A tyrosine on one of the target's helices sits at the heart of this site, with leucines and a methionine forming a nonpolar patch beside it and several lysines nearby. The target is a PUA domain-containing protein from Ferroplasma.

Target sequence: MSRHILSKKDYRAFMEKLEKFNIDGTSMANIEVETNKKNEVYYFSGKPIFYNGIPTLYLINYLKVKTYNVTVDNGAVPHIMNGSNLFAPGIIEMDMNIKKGDMVFIKNSEGLYIAIGKANEDSDVIMANKKGEAVEILHYLNDRIMKEF

Starting minibinder, 72 residues long: GKKKEKEKKKYEKQILKFQAEIDKDIGEALVNLGFTEEEMKKYVEENLPDYSPKRKERYIKLFKEFKKEKNQ

Every structure and every change in binding described here is a prediction, and none has been measured. Each trial mutates the reference, meaning the best binder so far.

What does E21L do in the binder's first helix? It is predicted to be severely damaging. Glu21 forms a salt bridge with target Lys47 and a hydrogen bond with target Tyr58. Leucine can make neither, which may be why the mutant cannot be placed reliably on the target.

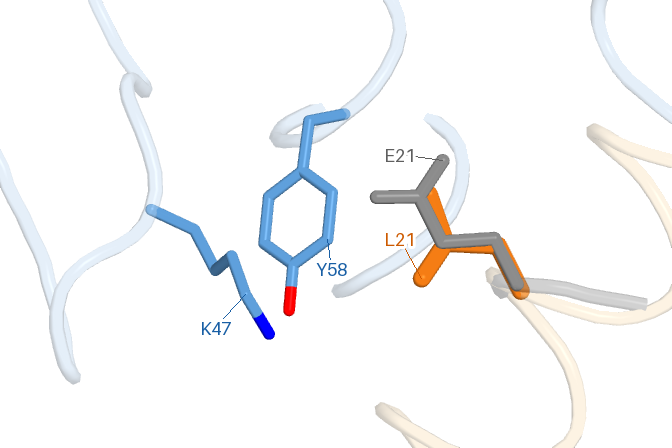
E21L beside target Lys47 and Tyr58, with the old side chain gray, the new one orange and target residues blue. Dashes in these pictures mark polar contacts in a single prediction; the discussion ignores those that don't recur across predictions.

How does F18G, in the same helix, fare? The prediction is heavy damage. Phe18 lies against target Leu57, Tyr58, Leu112, Leu141 and Met146. No dependable complex emerges with glycine, which probably leaves this patch uncovered and loosens the helix.

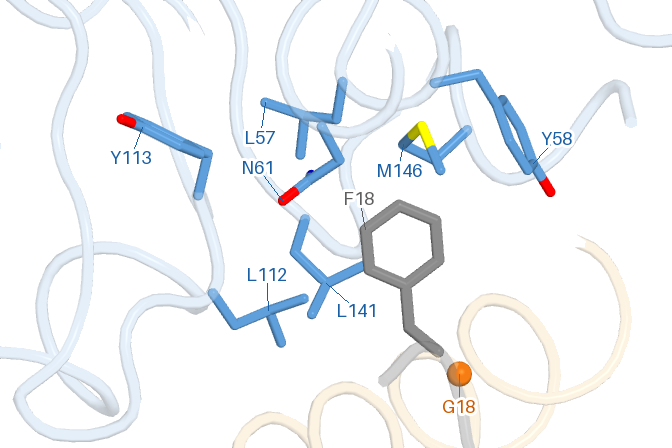
F18G laid onto the earlier pose, near target Leu57, Tyr58, Leu112, Leu141 and Met146.

What about Y59F, in the third helix? This mutation is predicted to be advantageous and enters the reference. Neither ring keeps steady contact with the target, though binder Ser52 now rests against target Glu110. Removing the hydroxyl may act indirectly, through the binder's own packing.

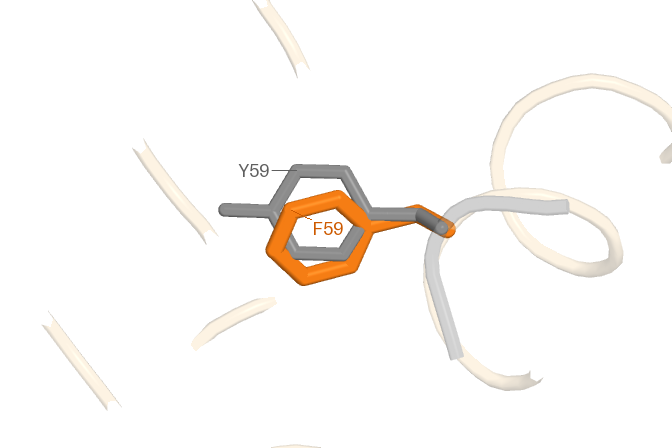
Y59F, with no target residue close enough to draw.

What follows from Q14Y+I26R, both in the first helix? Together they are predicted to be very damaging. Tyr14 extends the glutamine's contact with target Met81 to Leu141 and Asn142. Arg26 stays against target Tyr62 and adds hydrogen bonds to the backbone there and at Asn61. However, binder Tyr11 loses its hydrogen bond to target Asn82, and binder Phe18 and Glu21 lose their packing against target Tyr58. The larger residues may shift the helix, but neither can be blamed alone.

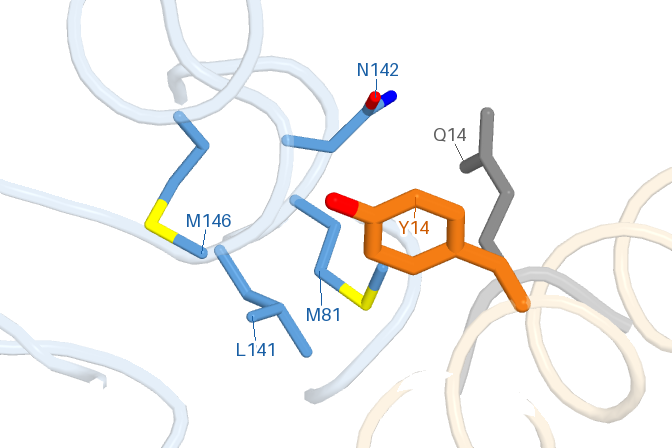
Q14Y with target Met81, Leu141, Asn142 and Met146.

How does that helix take I22V+K24R? The pair is predicted to be tolerated, with essentially no change, so the reference stays. Ile22 touches target Tyr58 and Asn61, whereas valine touches Asn61 and Leu112. Neither residue at binder position 24 engages the target steadily. Binder Ala29 gains contact with target Tyr62, perhaps offsetting contacts lost by binder Ser52 and Arg55.

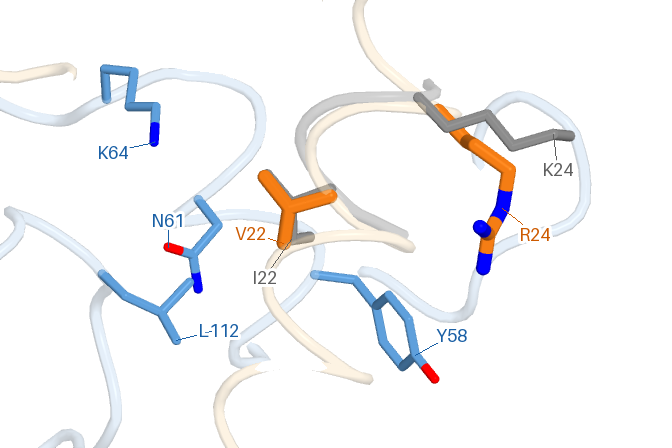
I22V+K24R with target Tyr58, Asn61, Lys64 and Leu112.

What happens with F18I? Severe damage is predicted, and the binding arrangement becomes uncertain. Isoleucine is hydrophobic, but its short, branched shape probably cannot span the patch from target Leu57 to Met146 as the ring does.

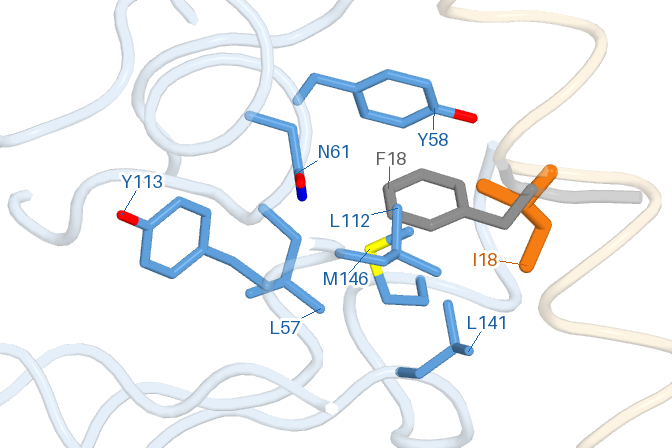
F18I laid onto the earlier pose, near target Leu57, Tyr58, Leu112, Leu141 and Met146.

And S52Y, in the loop before the third helix? It is predicted to be highly damaging. Ser52 nestles against target Glu110 and hydrogen bonds to it, including backbone to backbone. The mutant finds no convincing placement, suggesting that a bulky ring prevents so close an approach.

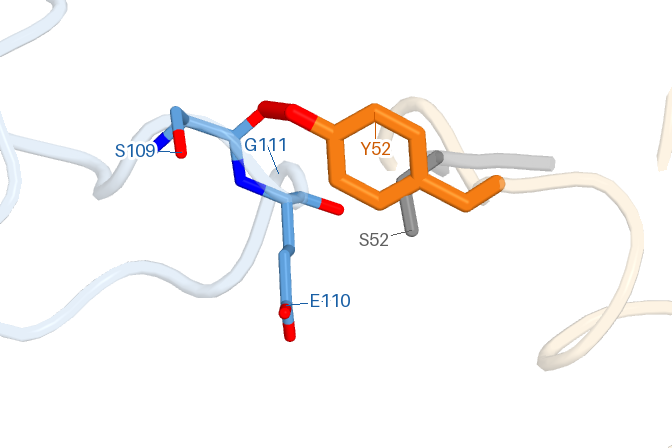
S52Y beside target Ser109, Glu110 and Gly111.

Where does F18L lead? To a large predicted loss: it is strongly damaging and yields no reliable complex. Leucine suits helices and is nonpolar, so the likely deficit is the broad, flat face that phenylalanine offers the target's leucines and Tyr58.

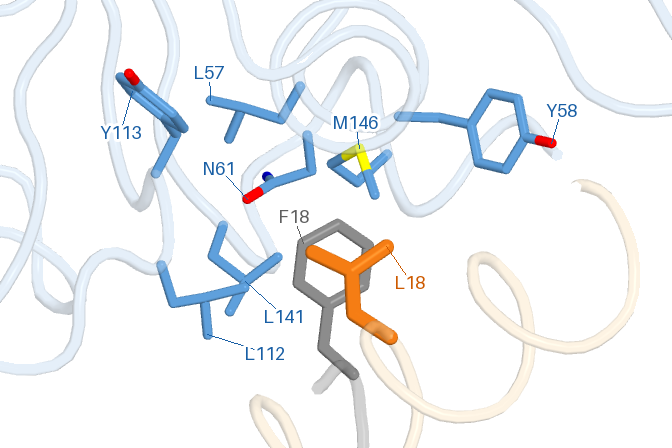
F18L among target Leu57, Tyr58, Leu112, Leu141 and Met146.

What does I22V do alone? It is predicted to be tolerated, about level with the reference, and is not kept. Valine again trades target Tyr58 for Leu112 while staying on Asn61, so a slightly smaller nonpolar residue seems sufficient. The matching outcome suggests that K24R mattered little earlier.

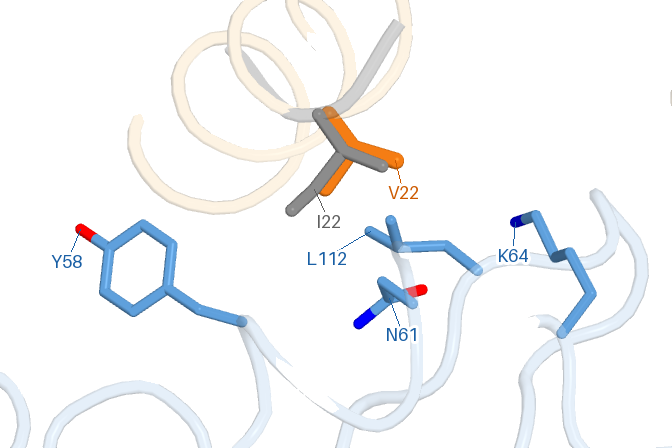
I22V with target Tyr58, Asn61, Lys64 and Leu112.

How does Q14K, in the first helix, compare? Predicted to be advantageous, it joins Y59F in the reference. Gln14 leans on target Met81, while lysine hydrogen bonds to target Asn142. Binder Ile15 also gains contact with target Leu141, and binder Asp25 with target Tyr62. These gains apparently outweigh having the positive charge of target Lys147 nearby.

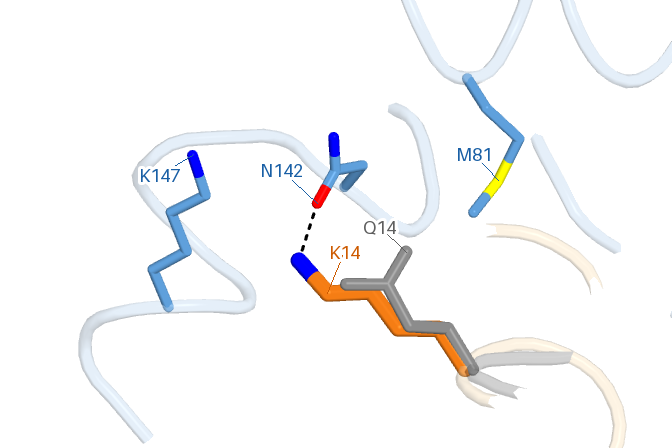
Q14K with target Met81, Asn142 and Lys147.

What is the effect of D50A, in the binder's loop? It is expected to be severely damaging. Asp50 pairs with target Lys107, and with alanine the binder has no trustworthy position. That salt bridge probably anchors the loop.

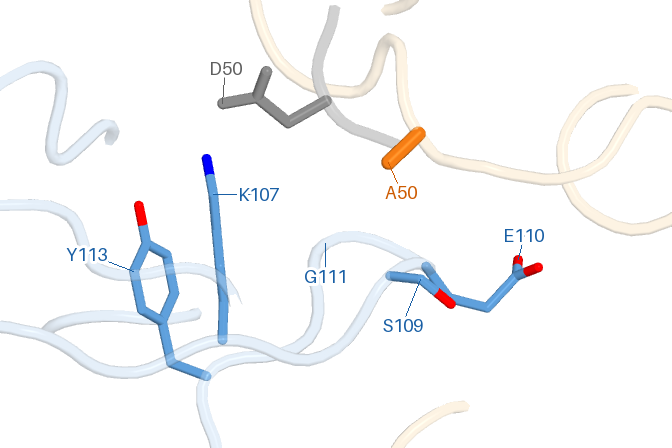
D50A near target Lys107, Glu110 and Tyr113.

What about N47H, in the second helix? This trial is predicted to be damaging. Asparagine and histidine both only graze target Lys64, so the contacts do not explain the result.

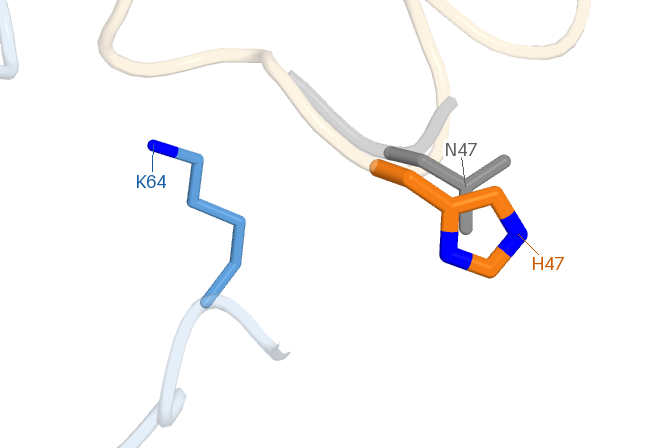
N47H beside target Lys64.

How does the site respond to F18W? The mutation is predicted to be very damaging, with no well-defined complex. Tryptophan keeps an aromatic face, but its double ring is probably too large for the space phenylalanine fills among the target's leucines.

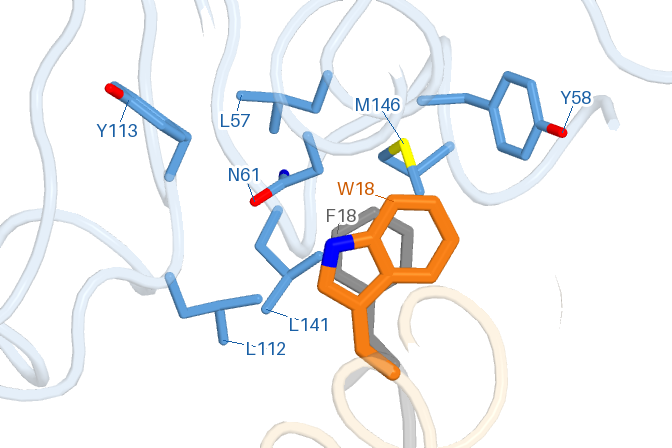
F18W among target Leu57, Tyr58, Leu112, Leu141 and Met146.

What comes of D50E? It is damaging in the prediction. The longer acid forms its salt bridge with target Lys66 instead of Lys107. Binder Tyr51 gains contacts with target Lys64, but binder Arg55 nears that same positive charge and stops resting on target Glu110. Reach seems to matter as well as charge.

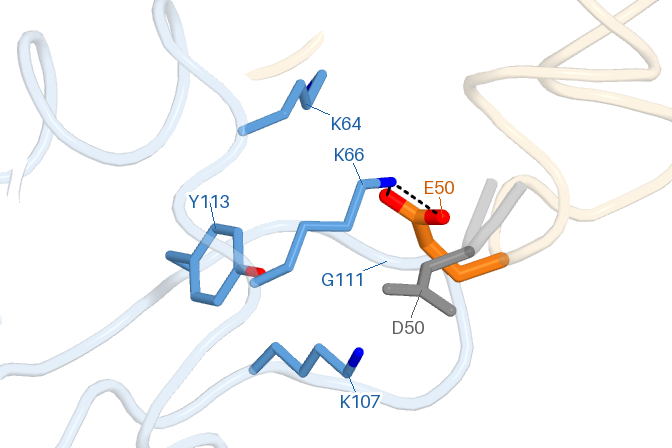
D50E with target Lys64, Lys66 and Lys107.

And I22T, back in the first helix? Heavy damage is predicted. In the current reference Ile22 touches target Tyr58, Asn61 and Tyr62, and threonine keeps only Asn61. Since valine is similar in size and tolerated, the likely problem is a polar hydroxyl where a nonpolar group fits.

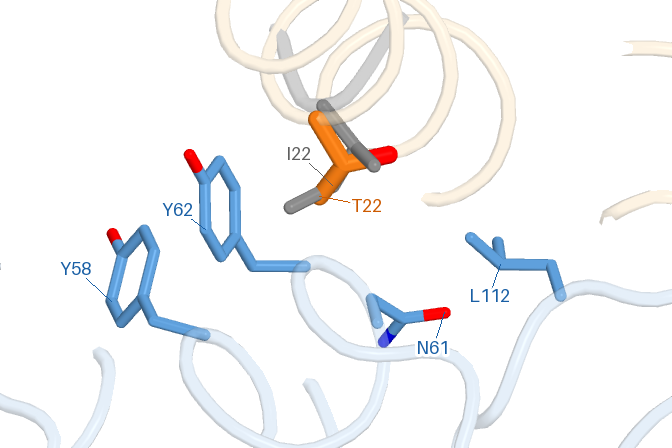
I22T with target Tyr58, Asn61, Tyr62 and Leu112.

What does D25A do, one turn along? It is predicted to be damaging. Alanine still touches target Tyr62, but loses the aspartate's hydrogen bond to it and the salt bridge with target Lys47. Those polar links appear to be what this position contributes.

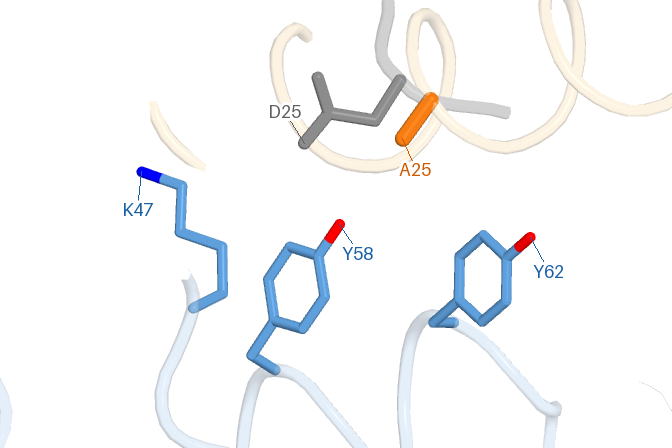
D25A with target Lys47, Tyr58 and Tyr62.

How does N47D+P49S fare, where the second helix meets the loop? The pair is predicted to be advantageous and is kept. Asp47 brushes target Lys66 as well as Lys64, while neither proline nor serine at binder position 49 holds a target contact. An acid near these lysines may help, as may a freer loop, even though binder Arg55 now lies close to target Lys64. The contacts give no clear explanation, and neither mutation is tested alone.

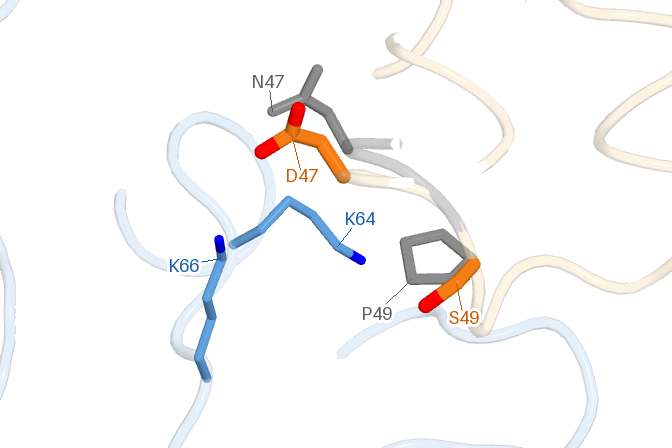
N47D+P49S with target Lys64 and Lys66.

The best design overall carries Q14K+N47D+P49S+Y59F. It is predicted to bind far better than the starting binder, and its interface is modelled with confidence.

Final sequence: GKKKEKEKKKYEKKILKFQAEIDKDIGEALVNLGFTEEEMKKYVEEDLSDYSPKRKERFIKLFKEFKKEKNQ

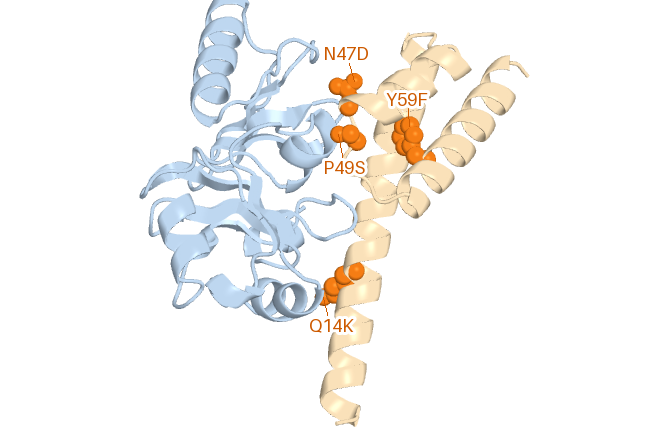
The final complex, with the target pale blue, the binder pale orange and side chains that differ from the start as orange spheres.

For this target, the predictions favor a first helix with a closely fitted nonpolar face. Binder Phe18 covers the target's leucine-rich patch, where glycine, isoleucine, leucine and tryptophan all do much worse. Binder position 22 takes isoleucine or valine, but not threonine. Alongside them, the acids Glu21 and Asp25 pair with target Lys47, and binder Lys14 reaches target Asn142. The bulky combination Q14Y+I26R is best avoided.

In the binder's loop, the predictions favor the short acid Asp50, facing target Lys107, over alanine or glutamate, and the small Ser52, against target Glu110, over tyrosine. Outside the main contacts, they prefer binder Phe59 and the pairing of Asp47 with Ser49, and disfavor His47, for reasons that remain uncertain.